Fitting a nanobody to a YkgJ family cysteine cluster protein

A largely helical surface that mixes charged side chains with oily ones poses an awkward problem: a binder has to cover the oily parts without stripping water from charges it cannot pair. The target here was such a surface on a YkgJ family cysteine cluster protein from an unclassified Prochlorococcus, and the binder was a 115-residue nanobody. Every structure and every statement about binding comes from computer prediction, with nothing measured.

Target sequence: MIRTSMLHWKCINNCGACCRLSPEERLEALRFLDQEQTKKYFSLVDKNGWCVNYNVDSCNCNIYDERPDFCRVSNISNIFNIEQNQVELFAINCCRDQINHIYGKDSAVLKRFETEIRKK

Starting nanobody: QVQLQESGGGLVQPGGSLRLSCAASGSLLTILEMGWYRQPPGKQREWVATIRINGTINYADSVKGRFAISRDNAKNTVYLQMNDLKPEDTAVYYCNALRLFGSSWGQGTQVTVSS

Here is the predicted structure of the unmutated complex.
Amino acid sequence: MIRTSMLHWKCINNCGACCRLSPEERLEALRFLDQEQTKKYFSLVDKNGWCVNYNVDSCNCNIYDERPDFCRVSNISNIFNIEQNQVELFAINCCRDQINHIYGKDSAVLKRFETEIRKK
Amino acid sequence: QVQLQESGGGLVQPGGSLRLSCAASGSLLTILEMGWYRQPPGKQREWVATIRINGTINYADSVKGRFAISRDNAKNTVYLQMNDLKPEDTAVYYCNALRLFGSSWGQGTQVTVSS
């Protein structure tokens, strides 16, 4: 059994891993979006596979507080129909996967993320 | 990371049944969809069945009504019950776990349907 009470999801500054929107890396997962969400998703992808709102200098989203629903952890249960008590662990593992993919398993970004989710 | 281990393959006569298991190391909670694929001798791998995180199940036309996919979250295991097996069902069967950023594959389990 997974022990979610020990970890708390947090978005960290200077990460930006979730802004890698390359559709060919997410093809099967995009099937969970409705038609309007899909149109919005593709409207955000630049020619290099990054979100148009990604700030390469700060490694942050320029519109963080105004993000679409598929970019918000608060909407994961609705989009993927997962139980609310499992959303936090799901979000943590998705961030781990994407940070590892973008920065590597021994990266400073991943270490920072792991540290932050263990804080009370 | 999710690691997958298939089991339950073997030799069976036409009309027989087998139940394949796919055990995941890790939580099925991080997986959007689990699926079974098969690669017949000399052919490309083809889709067989999927079960999504929300419980939605889909089958390829060639197995619909004969195969049943199910999931046991307590055991971190996905099953494929295969009934009324036919020689054309002979293949290496692979389990796949689709995550938000890619997928994980098992090593495969051989199913042979021969008289």

Numbering runs sequentially along each chain, without an antibody scheme. All swaps were in the nanobody, and each variant was compared with the template, meaning the best design up to then.

The first variant combined L to R at position 32 in CDR1, R to K at position 52 in CDR2 and L to Q at position 100 in CDR3. The starting design had no reliable pose, so the old residues had no known partners. The predicted effect was weaker binding. The variant had no reliable pose either; losing two oily leucines may have mattered.

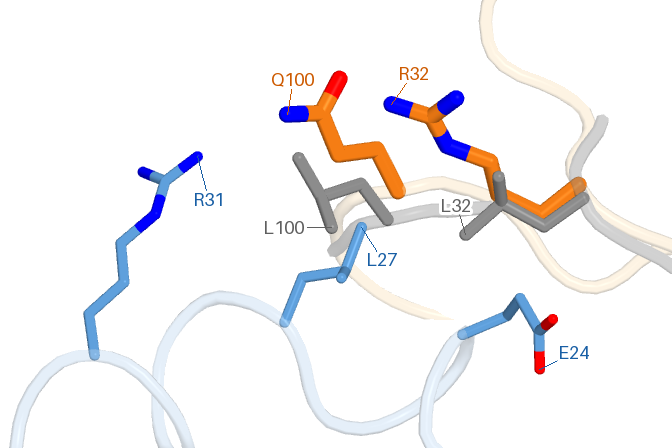
L to R at 32 and L to Q at 100 near target E24, L27 and R31, with the old binder overlaid on the new pose, old side chains gray, new ones orange and target residues blue. Here and below, any dashes link polar atoms that lie close in one sampled model; the discussion ignores those that don't recur across predictions.

With I to M at position 31 in CDR1, the variant was expected to keep the template's affinity. A flexible hydrophobic side chain replaced a branched one, and the pose stayed uncertain.

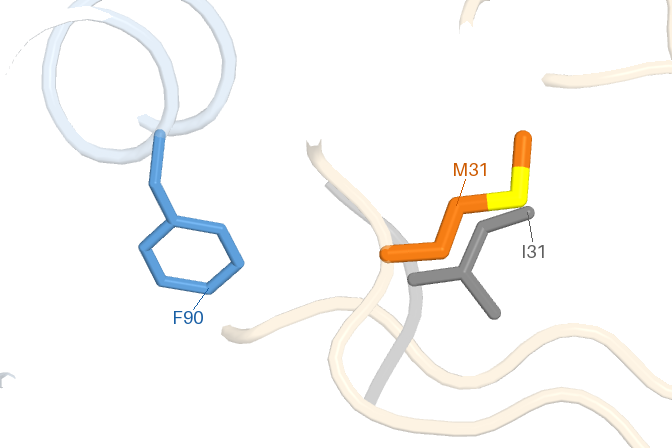
I to M at 31 beside target F90.

For I to L at position 53 in CDR2, the computed change in binding was negligible. These isomers differ only in branching, and neither gave a settled pose.

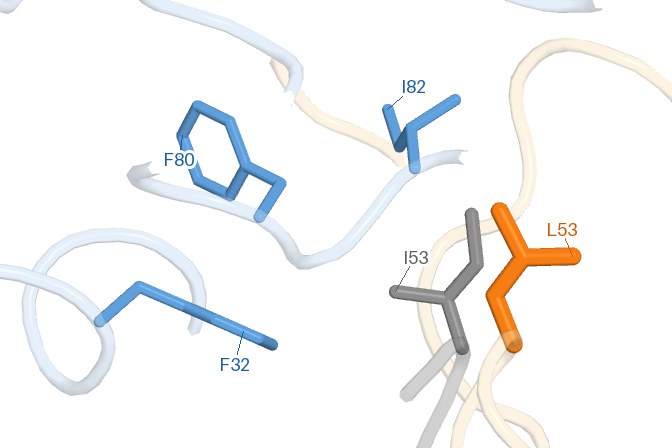
I to L at 53 near target F32, F80 and I82.

L to D at position 29 in CDR1 was predicted to be neutral for binding. Adding a charge left the placement unresolved.

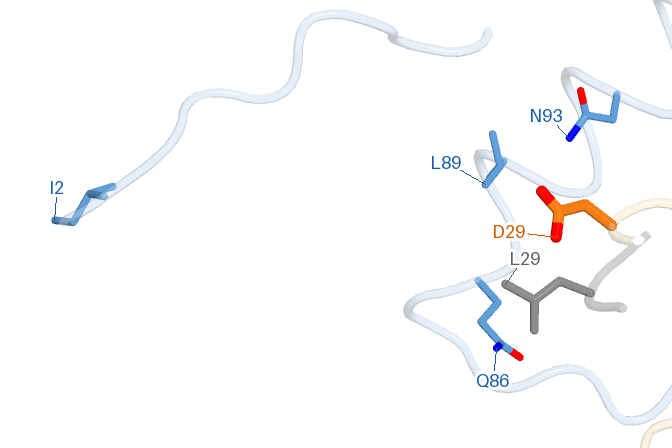
L to D at 29 near target Q86, L89 and N93.

After F to Y at position 101 in CDR3, modelled affinity turned out about the same. The added hydroxyl brought no dependable pose.

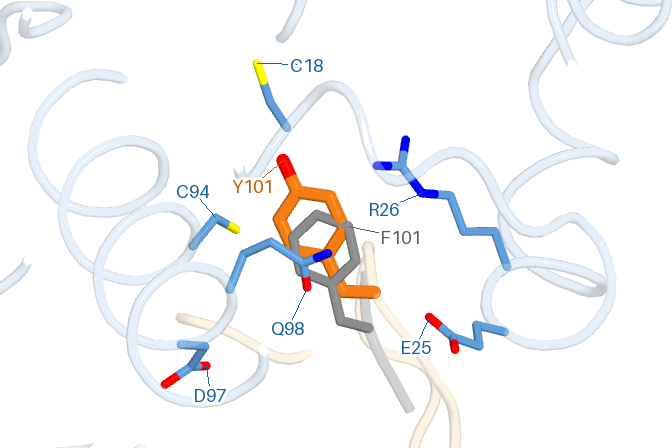
F to Y at 101 among target E25, R26, C94 and Q98.

R to N at position 99 in CDR3 was predicted to destabilize the complex. The swap removed both length and positive charge, but without a trustworthy pose the cause was unclear.

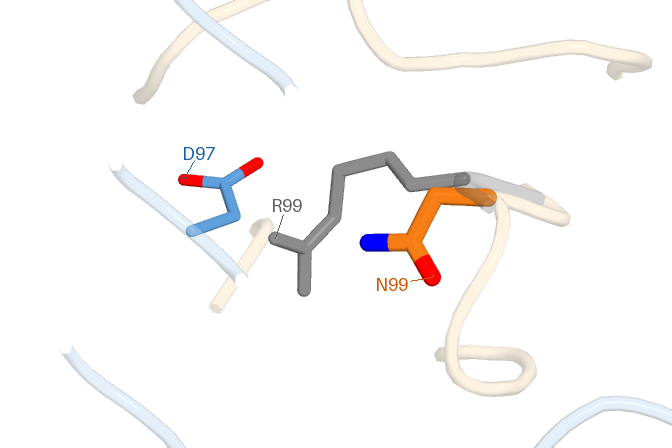
R to N at 99 beside target D97.

Next came N to L at position 54 in CDR2, with L to Y at position 98 and R to S at position 99 in CDR3. Binding was predicted to weaken. The pose remained uncertain, and the three effects could not be separated.

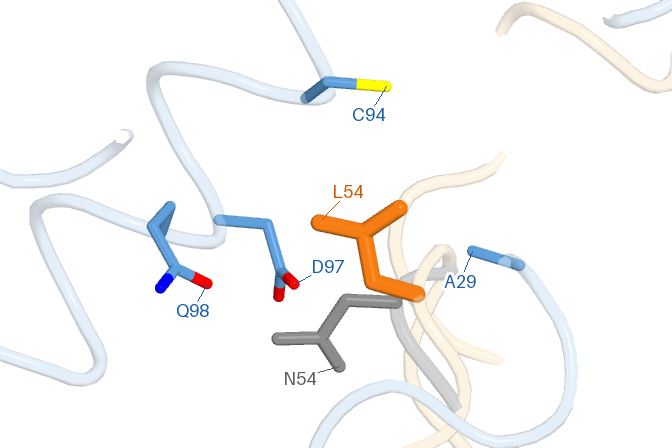
N to L at 54 near target A29, C94, D97 and Q98, with the old binder overlaid on the new pose.

The variant with L to V at position 32, R to I at position 99 and L to Y at position 100 was expected to hold its affinity, again without a clear pose. Losing the charge at 99 was therefore not always costly, at least in this company.

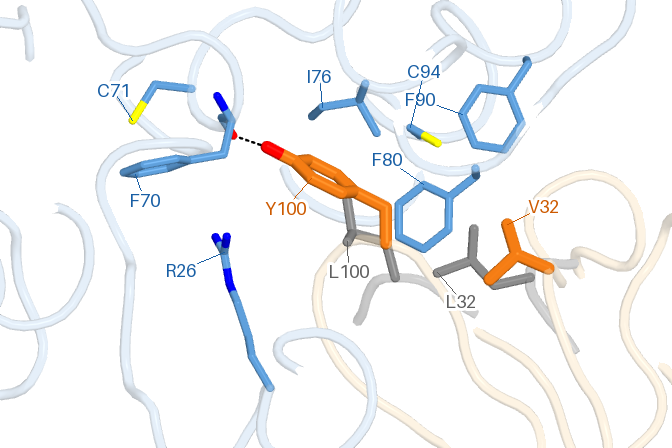
L to V at 32 and L to Y at 100 near target R26, F80, F90 and C94.

For L to V at position 98, where leucine had no established contact, the computed change was an increase in binding. A credible pose appeared, with V98 against target E28. The shorter, branched side chain may have let CDR3 settle against that helix. This became the template.

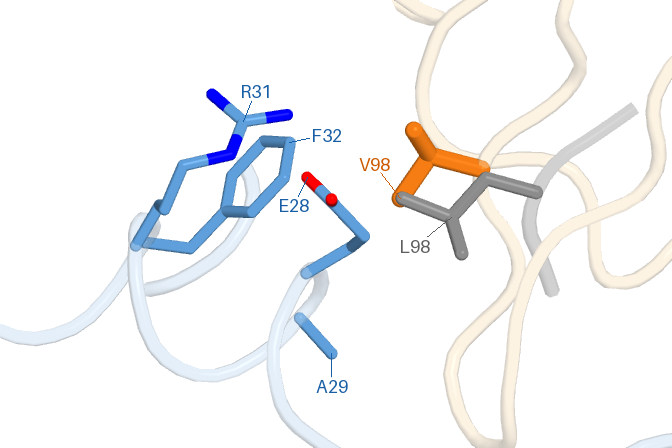
L to V at 98 near target E28, A29, R31 and F32.

T to S at position 56 changed a CDR2 residue with no consistent target contact. The predicted verdict was neutral. Serine made no lasting contact either, so the lost methyl group probably lay outside the interface.

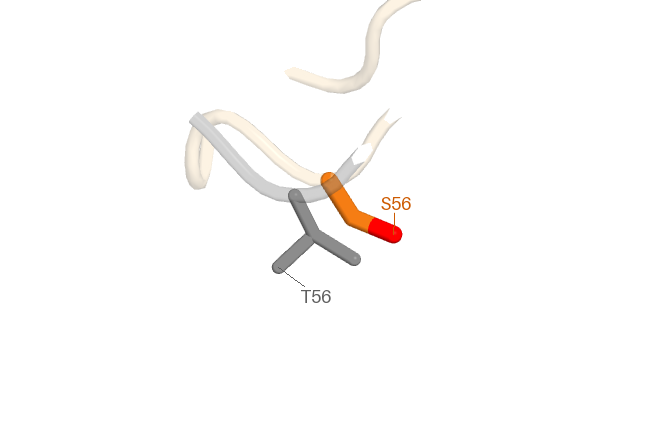
T to S at 56, with no target residue close enough to draw.

Another variant joined L to F at position 29, E to T at position 33 and S to D at position 103. L29 had rested on target L89 and N93, E33 had formed a salt bridge with target R31, and S103 had grazed target E28. Modelled affinity came out lower, and the pose became unreliable. Losing the salt bridge and putting an acid near E28 were both plausible causes.

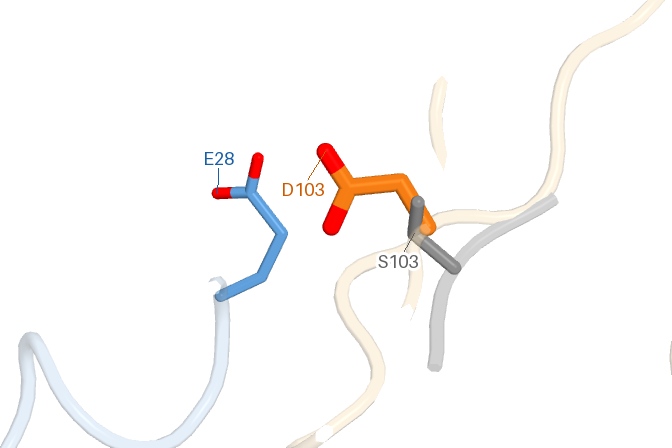
S to D at 103 beside target E28, with the variant overlaid on the earlier pose.

Then came L to K at position 32, N to L at position 54 and V to Y at position 98. L32 had sat against target A29, F32, F80 and F90, N54 against target N81, and V98 against target E28. The predicted complex was greatly destabilized and had no dependable pose. Lysine would suit that oily patch poorly, and tyrosine may have crowded the helix, though neither was tested alone.

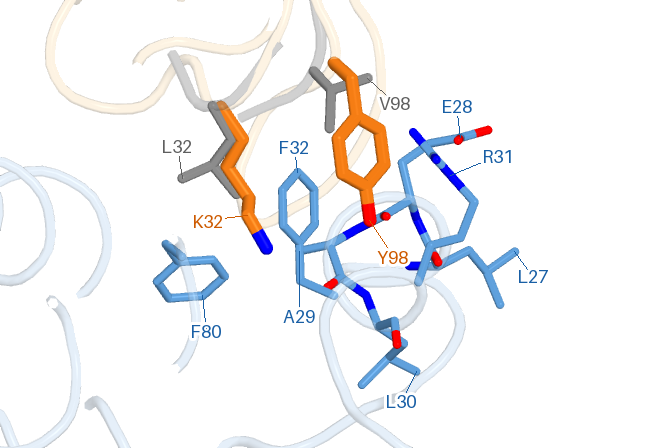
L to K at 32 and V to Y at 98 near target E28, A29, F32 and F80, with the variant overlaid on the earlier pose.

F to A at position 101 removed a ring that lay against target R26, C94 and Q98. Predicted binding got neither stronger nor weaker. Alanine only brushed target E25, R26 and Q98, suggesting that the ring contributed less than its contacts implied.

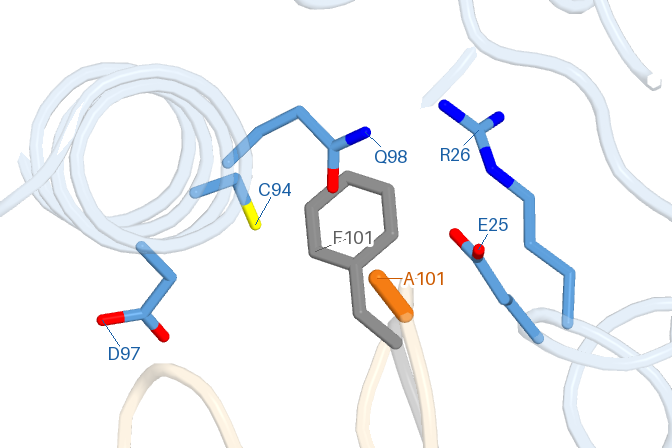
F to A at 101 near target E25, R26, C94 and Q98.

L to E at position 29 replaced the leucine touching target L89 and N93. This variant was predicted to gain affinity, and it became the template. E29 kept only the N93 contact. Elsewhere, binder Q1 gained a backbone hydrogen bond to target D97, binder Y37 hydrogen-bonded to target R31, and V98 reached target A29. Binder L32 lost target A29, and binder G102 lost its backbone hydrogen bond with target E25. The benefit may have come from this resettling, since glutamate formed no salt bridge itself.

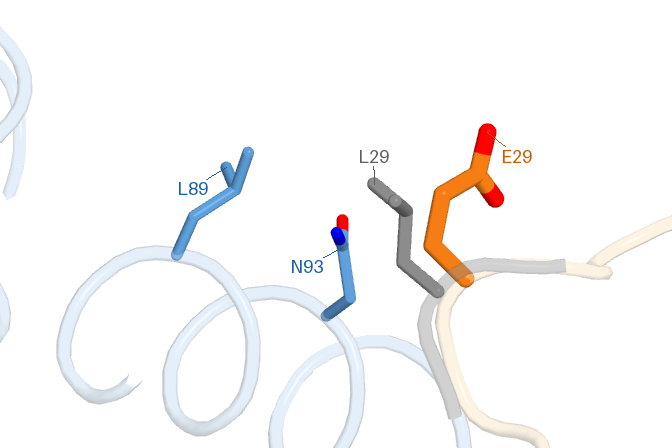
L to E at 29 beside target L89 and N93.

E to D at position 33 arrived with R to M at position 52 and F to Q at position 101. E33 had paired with target R31, R52 had sat near that same positive charge, and both had touched target F32. F101 had contacted target C18, R26, C94 and Q98. The computed change was a large decrease in binding, with no reliable pose left. Aspartate may have been too short to reach R31, although the other swaps could have contributed.

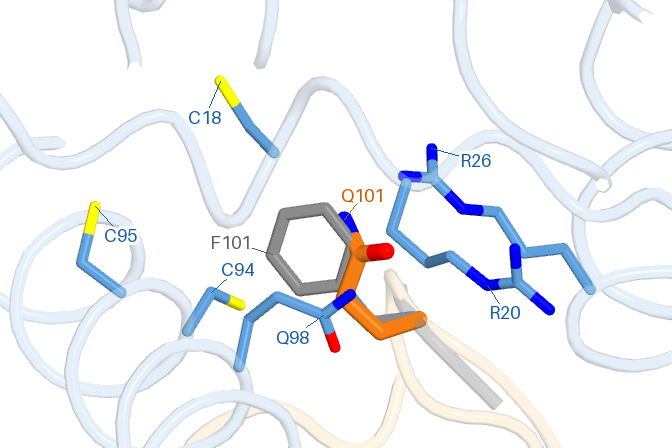
F to Q at 101 near target C18, R26, C94 and Q98, with the variant overlaid on the earlier pose.

R to K at position 99 altered the salt bridge partner of target D97. The swap was modelled as neutral for binding. Lysine kept the bridge, so either long, positive side chain apparently served, despite some reshuffling of other contacts.

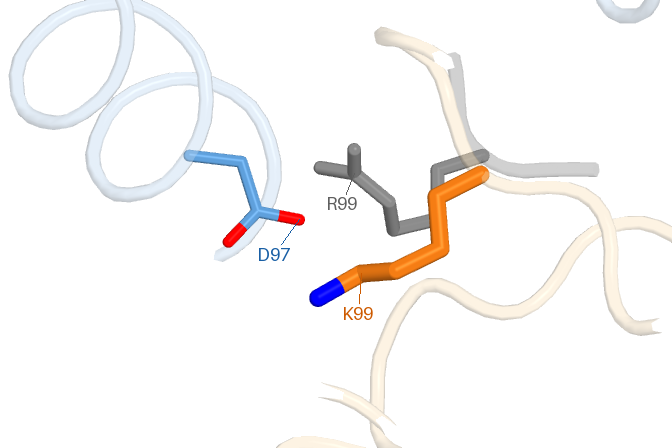
R to K at 99 beside target D97.

R to M at position 52 was also tried with L to I at position 100 and F to L at position 101. R52 had been by target R31 and F32, L100 on target F80, F90 and C94, and F101 on target C18, R26, C94 and Q98. Predicted affinity was essentially unchanged. M52 skimmed target N81, I100 kept F80 and F90, and L101 moved to target D97, Q98 and H101. This tolerance made methionine a less likely cause of the earlier large loss.

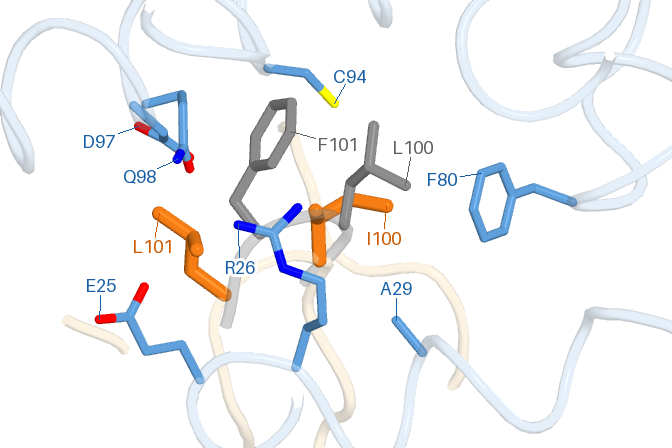
L to I at 100 and F to L at 101 near target R26, F80, D97 and Q98.

L to T at position 28 and M to R at position 34, both in CDR1, came with N to G at position 54. Of the old residues, only N54 had a steady contact, with target N81. The combination was predicted to stabilize the complex and became the template. T28 and R34 made no steady contacts, while G54 formed a backbone hydrogen bond to N81. Binder I53, L100 and F101 picked up target F90, Q98 and R20 respectively, and the contacts gained alongside E29 disappeared. Glycine's flexibility may have helped CDR2 fit, but the credit belonged to the trio.

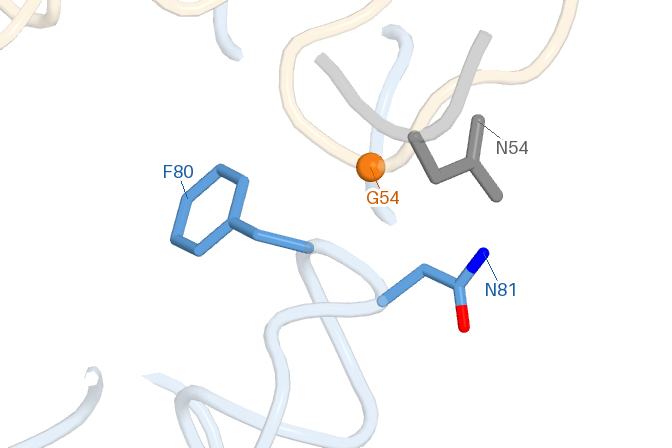
N to G at 54 beside target F80 and N81.

E to W at position 33 replaced the acid paired with target R31. The predicted effect was much weaker binding. Tryptophan lay against target E28, A29, F32 and F80, but the salt bridge was gone, as were the G54 bond to target N81 and the L100 contact with target Q98. The extra bulk apparently disturbed the fit without making up for the charge pair.

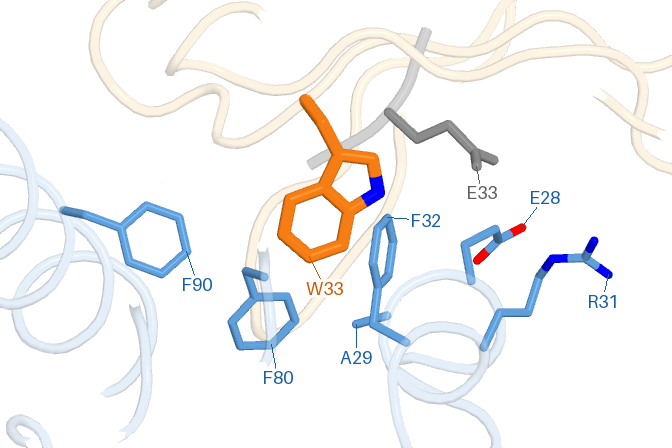
E to W at 33 among target E28, R31, F32 and F80.

The best design overall carried T28, E29, R34, G54 and V98. It was predicted to bind far better than the start, with moderate confidence in its interface.

Final nanobody: QVQLQESGGGLVQPGGSLRLSCAASGSTETILERGWYRQPPGKQREWVATIRIGGTINYADSVKGRFAISRDNAKNTVYLQMNDLKPEDTAVYYCNAVRLFGSSWGQGTQVTVSS

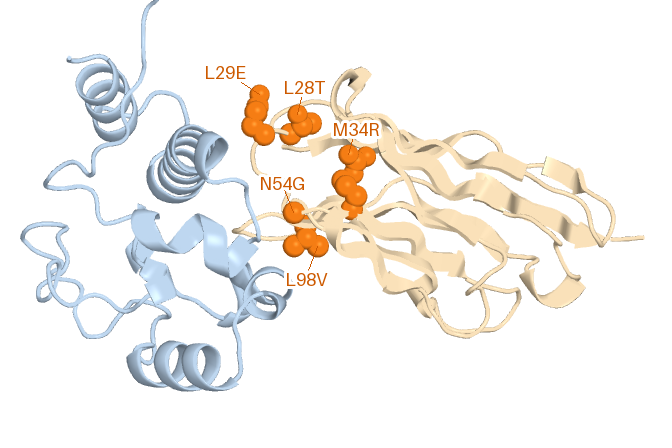
The final complex, with the target pale blue, the binder pale orange and side chains differing from the start as orange spheres.

For this target, the predictions favored glutamate at binder position 33 to pair with target R31, and a hydrophobic residue at 32 against target A29, F32, F80 and F90. Binder I53 extended that oily contact to target I82 and F90. The predictions also favored a compact valine at 98 against target E28, glutamate at 29 by target N93 and, as part of a combined change, glycine at 54 by target N81. Arginine or lysine at 99 paired with target D97, while binder 100 and 101 accepted other hydrophobic side chains.

The predictions argued against replacing E33, since every variant that did so fared worse, and against asparagine at 99. A positive charge at 32, leucine at 54 and tyrosine at 98 also looked best avoided, though these appeared only in combinations.